Interviewer: An aspartate sits among the hydrophobic side chains of a helix, at the heart of our site. The target is a RelE/StbE family mRNA interferase toxin from a type II toxin-antitoxin system of Turicimonas, and the binder is an antibody Fv.

The target sequence: MLNLEITNSFKKDLKTCRRRNLDIQKLDYVFQKLLQEEDVSLFKDHALIGNWINHRELHIQSDWLLIYIKTSESIIAVRTGSHADLFETQHH

The starting Fv: VH: QVQLVQSGAEVKKPGSSVKVSCKASGYTFTEFLISWVRQAPGQGLEYLGIIGPKGGITNYNEKFKGRVTITADKSTSTAYMELSSLRSEDTAVYYCARTEPIGLGDEEVPDVWGQGTMVTVSS VL: DVVMTQSPLSLPVTLGQPASISCRSSQSVNKNSLAVEFYWFQQRPGQSPRRLIYKISNRDSGVPDRFSGSGSGTDFTLKISRVEAEDVGVYYCMQRFLWQYTFGQGTKLEIK

Backbone model:
Amino acid sequence: MLNLEITNSFKKDLKTCRRRNLDIQKLDYVFQKLLQEEDVSLFKDHALIGNWINHRELHIQSDWLLIYIKTSESIIAVRTGSHADLFETQHH
Amino acid sequence: QVQLVQSGAEVKKPGSSVKVSCKASGYTFTEFLISWVRQAPGQGLEYLGIIGPKGGITNYNEKFKGRVTITADKSTSTAYMELSSLRSEDTAVYYCARTEPIGLGDEEVPDVWGQGTMVTVSS
Amino acid sequence: DVVMTQSPLSLPVTLGQPASISCRSSQSVNKNSLAVEFYWFQQRPGQSPRRLIYKISNRDSGVPDRFSGSGSGTDFTLKISRVEAEDVGVYYCMQRFLWQYTFGQGTKLEIK
Repeated sequence: MLNLEITNSFKKDLKTCRRRNLDIQKLDYVFQKLLQEEDVSLFKDHALIGNWINHRELHIQSDWLLIYIKTSESIIAVRTGSHADLFETQHH
Repeated sequence: QVQLVQSGAEVKKPGSSVKVSCKASGYTFTEFLISWVRQAPGQGLEYLGIIGPKGGITNYNEKFKGRVTITADKSTSTAYMELSSLRSEDTAVYYCARTEPIGLGDEEVPDVWGQGTMVTVSS
Repeated sequence: DVVMTQSPLSLPVTLGQPASISCRSSQSVNKNSLAVEFYWFQQRPGQSPRRLIYKISNRDSGVPDRFSGSGSGTDFTLKISRVEAEDVGVYYCMQRFLWQYTFGQGTKLEIK
């Protein structure tokens, strides 16, 4: 079973998800699959590119994403939330 | 306030099964996990398993060799723990407890335990 | 499998004196993993367990400040600066990794 690491950004994202009444138990289920190195293709898991090189993305549900890094020893949860929260937040 | 109320004591024969209930009130049942812990007379605490009531996802202590089944009924805000093929060493007080999902909260969440259910296995 | 080892298993203390309970994990857990939590529980005679300390050193609401938790790596300590009669009971450390719980065997605190 891999280790689970989380970032400070993920912690903040998790608080937002709880405030929005998202089902955190679905996130726990995804982590269980990732940590046991089980198949996550049903979550549309795929590699990211560009500024997100070496990161992967999957969909916990419609418009709820997890961005993570997989190493030989760990899953590092980097961000979670809506597409807008994670990719489209550009302040002027 | 926030409560977990468990079903009453049971006396069972070896080889039978027991199903203990844990009714939650005072909070949104589906927002938290329910864990199950037991304590044999004069002994320490032992983890049995956990359930996420919203999705029905479970995790079990391997020691119980598939004898434990944990379920939840969202409509009644009640979790259940069933232990099959009972042995005398299964005599214990069984507790349910409310648990934070993934255990990553930075804020204090009130600790909540059921009152315990004594299960006695004897011939 | 993680094994949590408490020391001592029996702790007789004179009222008003300090008490210290150690807990050691059998496996080194990655310290960079924020999913690993260490807890201390108290169980008074005839009662359900009660959480005292979460995340190594944070006291739960209503827990007196004479209780403190510390530690890192594999070694953790619960201290009571001045033992009171109401502190009688069994103390458990517990490690949580996601959905896996491992309790120590317990330390029985009693008044001499």

How do they meet?

Designer: All structures and outcomes here are computed, with effects on binding inferred from modelled complexes rather than measured. Numbering runs sequentially along each chain, and residues without a heavy-chain or light-chain label belong to the target. That aspartate, Asp28, hydrogen-bonds to light-chain Trp99 and the backbone of heavy-chain Ile102. The heavy chain also reaches Arg18 and Gln25, while the light chain covers the target's N-terminal strand.

Interviewer: Taking the start as the template, our best design so far, what does heavy-chain N59Y do?

Designer: Predicted binding is about the same. The asparagine only grazes Gln32, whereas tyrosine rests against it, but the added contact brings no clear benefit. The template stays.

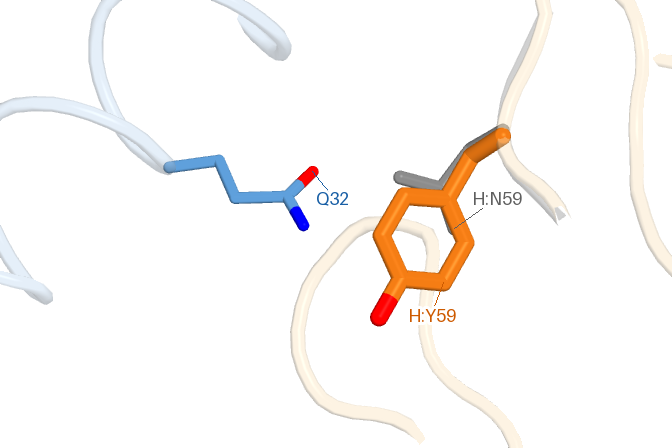
Heavy-chain N59Y beside Gln32, with the old side chain gray, the new one orange and target residues blue. These views use one predicted model apiece and draw its polar contacts as dashes; the text counts only contacts that most of the models share.

Interviewer: And heavy-chain L33G?

Designer: Predicted affinity is lower. Leucine in CDR-H1 lies against Gln25, and glycine has no side chain to replace it. The variant's pose is uncertain, so lost packing is only a likely explanation.

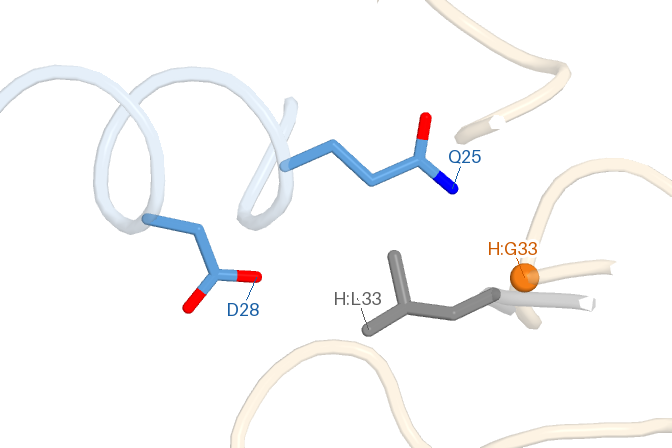
Heavy-chain L33G with Gln25 and Asp28.

Interviewer: What about heavy-chain E31Q together with light-chain L34M?

Designer: The pair matches the template in silico, more or less, and is set aside. The glutamate only brushes Asn21 and Gln25, and the leucine contacts Ile6. Neither replacement can be placed reliably.

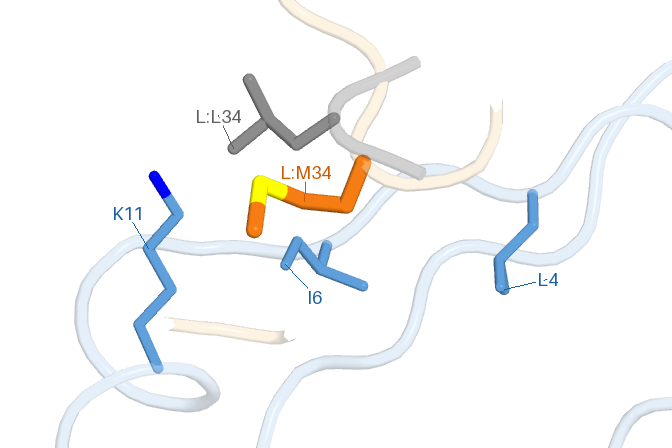
Light-chain L34M with Leu4, Ile6 and Lys11.

Interviewer: How do heavy-chain K54R and G103V fare together?

Designer: Predicted binding is much stronger, and this becomes the template. In CDR-H2, lysine lies against Asp23; arginine keeps that contact and hydrogen-bonds to the backbones of Asn21 and Leu22, a job suited to its several donors. In CDR-H3, glycine has no steady partner, while valine meets hydrophobic Leu14 and Phe31 and bonds to Asp28 through its backbone. Heavy-chain Glu107 also gains a salt bridge to Arg18. This step cannot divide the credit between the swaps.

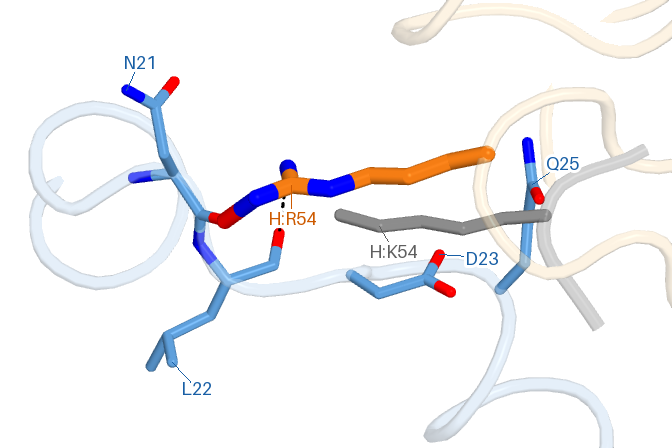
Heavy-chain K54R with Asn21, Leu22, Asp23 and Gln25.

Interviewer: What happens with light-chain S33Y?

Designer: It is expected to reduce affinity sharply. The CDR-L1 serine hydrogen-bonds to the backbone of Leu4. Tyrosine lies against Asn3 and Glu5 without that bond, and neighbouring contacts with Met1 and Leu4 disappear. The ring probably keeps the loop from nestling against the strand.

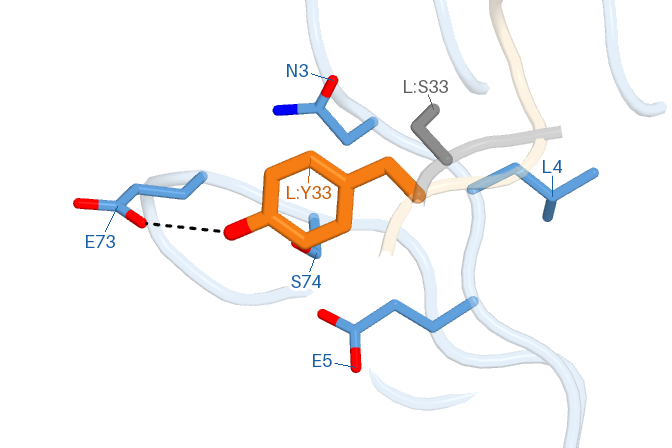
Light-chain S33Y with Asn3, Leu4 and Glu5.

Interviewer: And light-chain L98A?

Designer: It outperforms the template in silico and replaces it. Leucine in CDR-L3 touches Met1, Gln32 and Gln36; alanine touches Gln32 and Leu35. Elsewhere, light-chain Gln27 reaches Met1, though heavy-chain Asp106 loses its salt bridge to Lys11. A smaller residue may let the loop settle better against the helix.

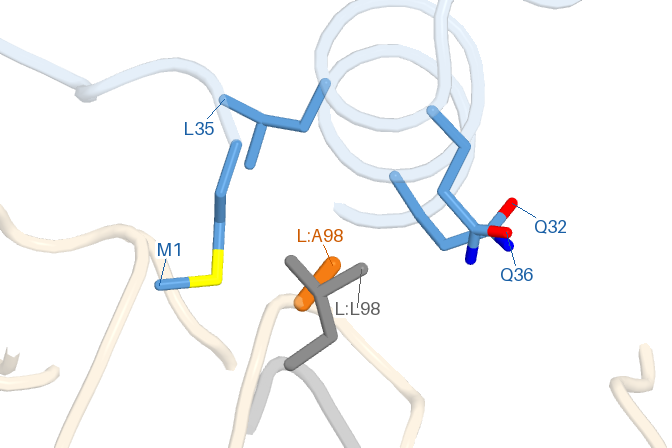
Light-chain L98A with Met1, Gln32, Leu35 and Gln36.

Interviewer: What does heavy-chain R54Y give?

Designer: Much weaker predicted binding. Tyrosine retains the hydrogen bonds to Asn21 but loses the one to the Leu22 backbone. One hydroxyl apparently cannot replace arginine's spread of donors, and the positive charge near Asp23 is gone too.

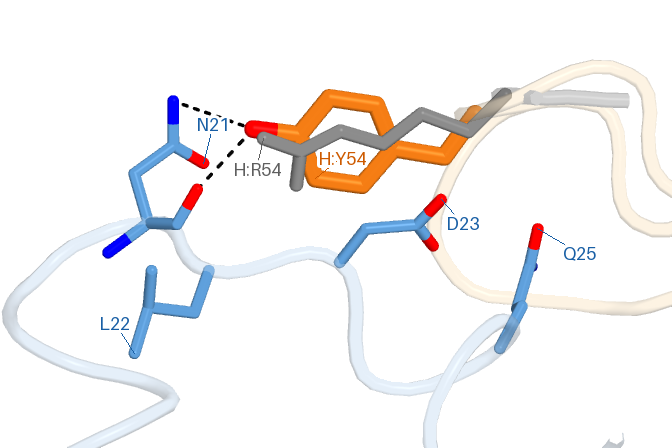
Heavy-chain R54Y with Asn21, Leu22, Asp23 and Gln25.

Interviewer: Suppose heavy-chain G52S comes with heavy-chain R54E?

Designer: Predicted affinity is far lower. Serine gains a hydrogen bond to Gln25, which glycine hardly reaches. Glutamate, however, gives up arginine's bonds to the target loop and puts a negative charge beside Asp23. That looks like the cause, although the swaps are not separated.

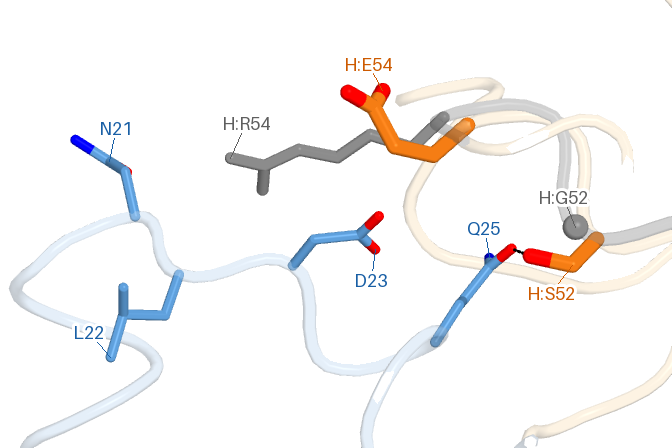
Heavy-chain G52S and R54E with Asn21, Leu22, Asp23 and Gln25.

Interviewer: How about light-chain A98K?

Designer: It underperforms badly in silico. Lysine keeps alanine's contacts and adds a salt bridge to Asp28, but heavy-chain Ile102 loses its backbone bond to that aspartate, and heavy-chain Arg54 its bond to Leu22. The long side chain seems to disturb a network worth more than the new charge pair.

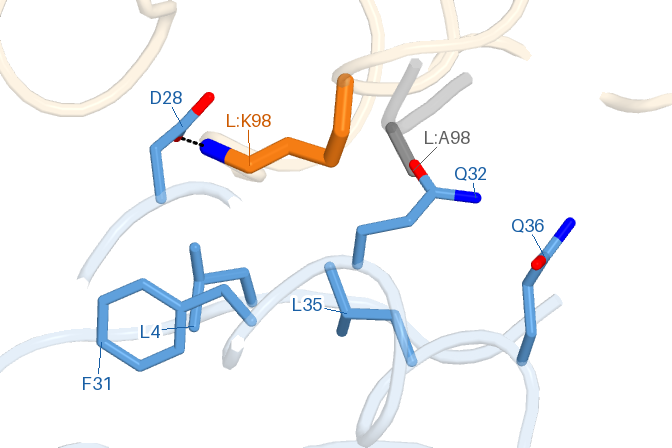
Light-chain A98K with Asp28, Gln32 and Leu35.

Interviewer: What comes of heavy-chain L104Y?

Designer: Little change in predicted affinity, so leucine stays. Both side chains lie against Arg18 and Ile24. Tyrosine adds contact with Leu14 and a hydrogen bond to Arg18, and the contacts don't explain why these earn nothing.

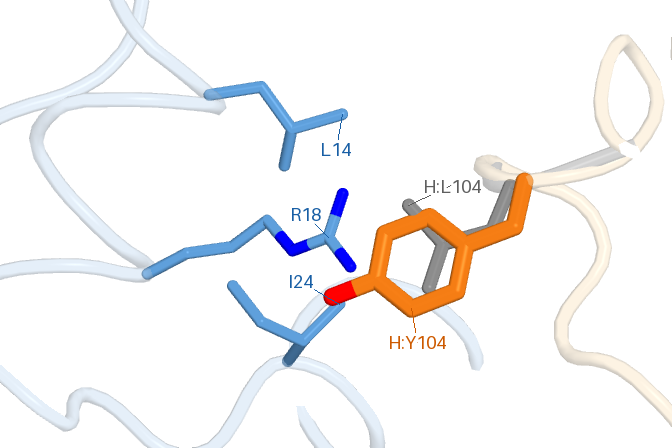
Heavy-chain L104Y with Leu14, Arg18 and Ile24.

Interviewer: And heavy-chain N59H?

Designer: Predicted binding holds level, and the template is unchanged. Here asparagine already hydrogen-bonds to Gln32; histidine does likewise and adds some packing. Taken with the tyrosine result, this suggests a tolerant position.

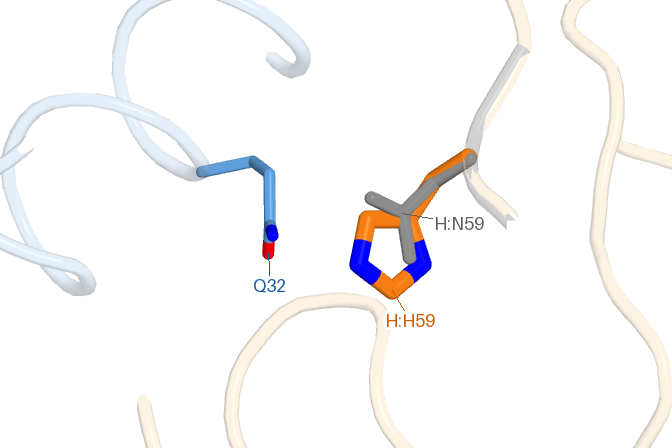
Heavy-chain N59H beside Gln32.

Interviewer: The next step pairs light-chain N30L and A35S. What follows?

Designer: Affinity is expected to stay much the same, and neither is kept. Leucine trades asparagine's hydrogen bond to Asn3 for packing. The new serine keeps alanine's contacts and bonds to the backbones of Leu2 and Leu4, while light-chain Ser33 switches its bond from Leu4 to Asn3. Gains and losses may cancel.

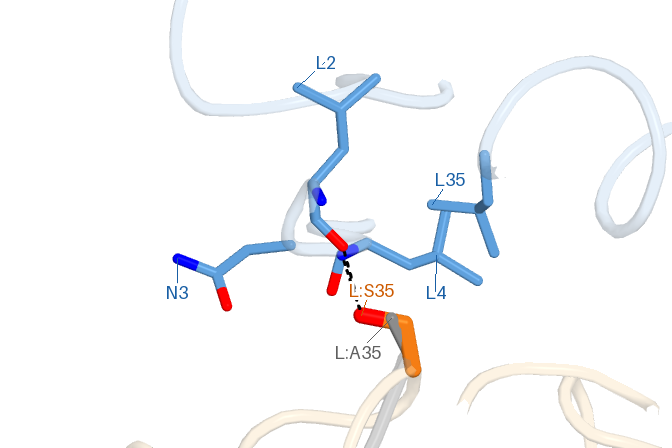
Light-chain A35S with Leu2, Asn3, Leu4 and Leu35.

Interviewer: What about heavy-chain V103S?

Designer: Predicted binding is weaker. Valine sits against Leu14 and Phe31, with its backbone bonded to Asp28, whereas serine finds no lasting contact. The nearby salt bridge to Arg18 also goes. A small polar group appears poorly matched to this greasy patch.

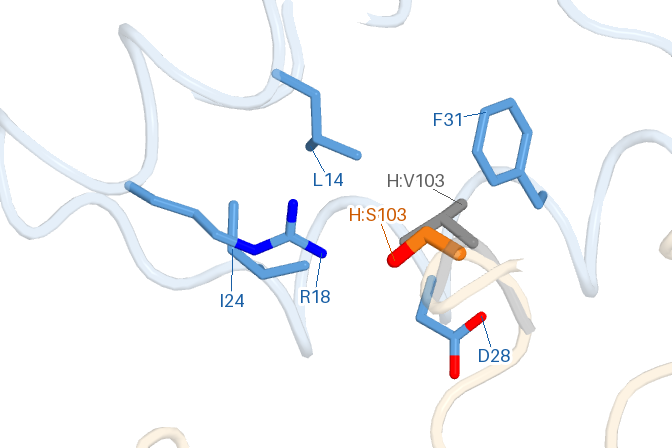
Heavy-chain V103S with Leu14, Arg18, Asp28 and Phe31.

Interviewer: And light-chain W99Y?

Designer: That swap is expected to reduce affinity greatly. Tyrosine still hydrogen-bonds to Asp28 but lacks tryptophan's reach across Tyr29 and Gln32. Heavy-chain backbone bonds to Gln25 vanish as well, so the broad indole may help seat both chains on the helix.

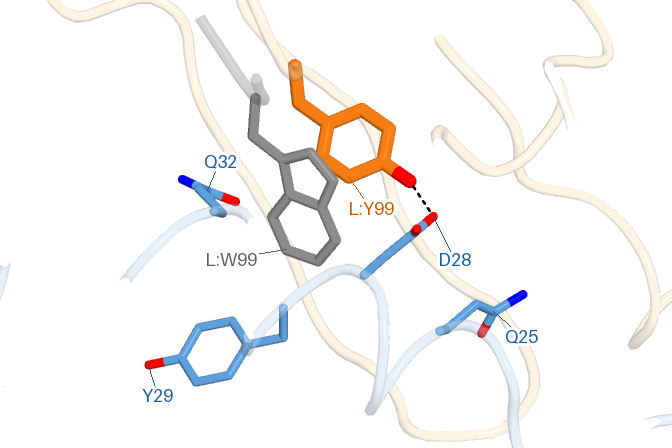
Light-chain W99Y with Gln25, Asp28, Tyr29 and Gln32.

Interviewer: How does heavy-chain P101M compare?

Designer: Predicted affinity is higher, making this the template. Proline in CDR-H3 contacts Asp28, while methionine extends over Ile24, Gln25 and Asp28. Its long, flexible side chain plausibly follows the helix surface well enough to outweigh its neighbours' lost contacts with Leu14 and Ile24.

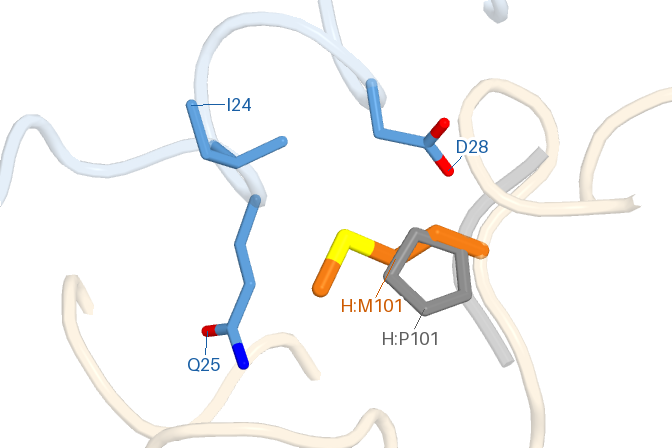
Heavy-chain P101M with Ile24, Gln25 and Asp28.

Interviewer: What of heavy-chain I102A with light-chain S33V?

Designer: Together they underperform by a wide margin in silico. Alanine keeps the backbone bond to Asp28 but loses isoleucine's packing against Asp28 and Gln32. Valine touches Met1 and Asn3, yet lacks serine's hydroxyl for the Leu4 backbone. Either loss, or both, could be responsible.

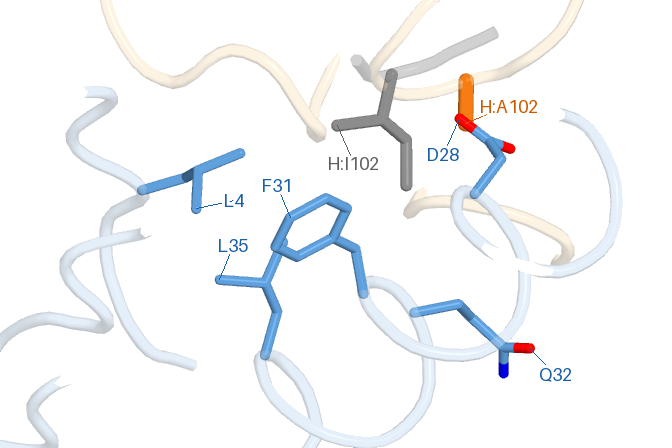
Heavy-chain I102A with Asp28, Phe31 and Gln32.

Interviewer: And heavy-chain V103L?

Designer: Predicted binding hardly moves, so valine remains. In this template valine contacts Phe10 and Phe31. Leucine keeps both and adds packing against Leu27 and Asp28, while light-chain Ala35 loses contact with the strand. Either hydrophobic residue seems adequate.

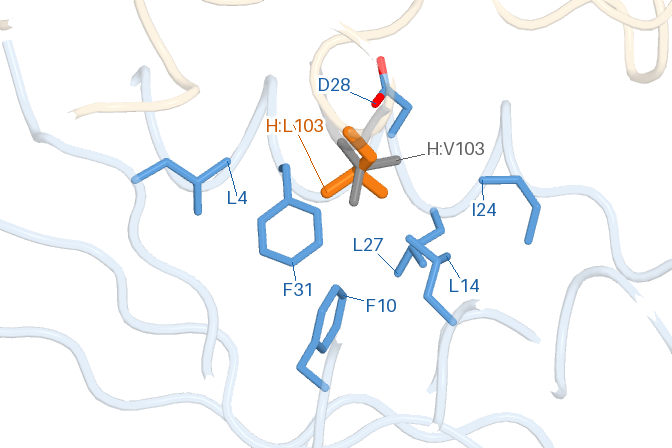
Heavy-chain V103L with Phe10, Leu27, Asp28 and Phe31.

Interviewer: What does heavy-chain G55Y do?

Designer: It leaves predicted affinity much lower. Glycine only skims Asp23 and Gln25. Tyrosine presses against Asp23 and Lys26, but adjacent heavy-chain Arg54 loses its packing with Asn21 and its bond to Leu22. The added bulk, or the loss of glycine's flexibility, may displace the arginine.

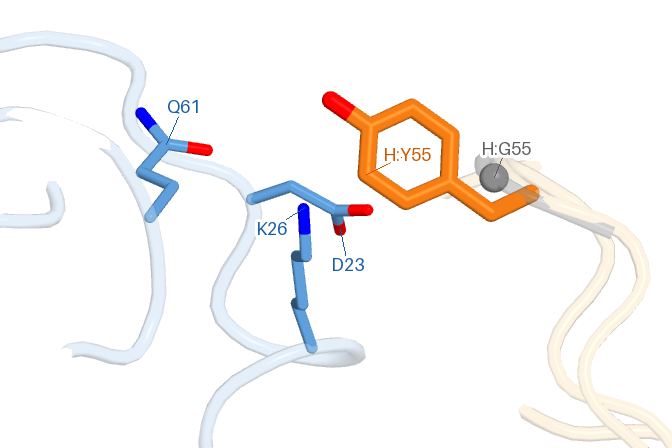
Heavy-chain G55Y with Asp23, Lys26 and Gln61.

Interviewer: Which design ranks highest overall?

Designer: The one carrying heavy-chain K54R, P101M and G103V with light-chain L98A. Its predicted binding is far stronger than the start's, and its interface is modelled with confidence.

Its sequence: VH: QVQLVQSGAEVKKPGSSVKVSCKASGYTFTEFLISWVRQAPGQGLEYLGIIGPRGGITNYNEKFKGRVTITADKSTSTAYMELSSLRSEDTAVYYCARTEMIVLGDEEVPDVWGQGTMVTVSS VL: DVVMTQSPLSLPVTLGQPASISCRSSQSVNKNSLAVEFYWFQQRPGQSPRRLIYKISNRDSGVPDRFSGSGSGTDFTLKISRVEAEDVGVYYCMQRFAWQYTFGQGTKLEIK

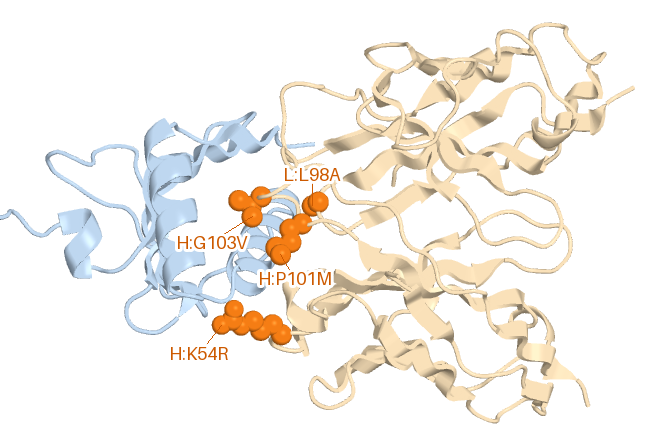
The whole final complex, with the target pale blue, the binder pale orange and side chains that differ from the start as orange spheres.

Interviewer: So what does this target want from a binder?

Designer: The predictions favor close packing around Asp28, with its backbone hydrogen bonds from CDR-H3 intact. That means tryptophan at light-chain 99, small alanine at light-chain 98, methionine at heavy-chain 101 and possibly isoleucine at heavy-chain 102, which is only changed in a pair. Valine or leucine at heavy-chain 103 suits the patch around Phe31, and leucine at heavy-chain 33 covers Gln25.

On the flanks, they favor donors that reach exposed target backbone: arginine at heavy-chain 54 for Asn21 and Leu22, and serine at light-chain 33 for Leu4. Heavy-chain 59 and 104 tolerate the alternatives tried, without gain.

They disfavor bulky rings at light-chain 33 or heavy-chain 54 and 55, a small polar residue on the hydrophobic patch, lysine at light-chain 98 and probably negative charge beside Asp23. In these models, even a new salt bridge is a poor trade when existing backbone hydrogen bonds are lost with it.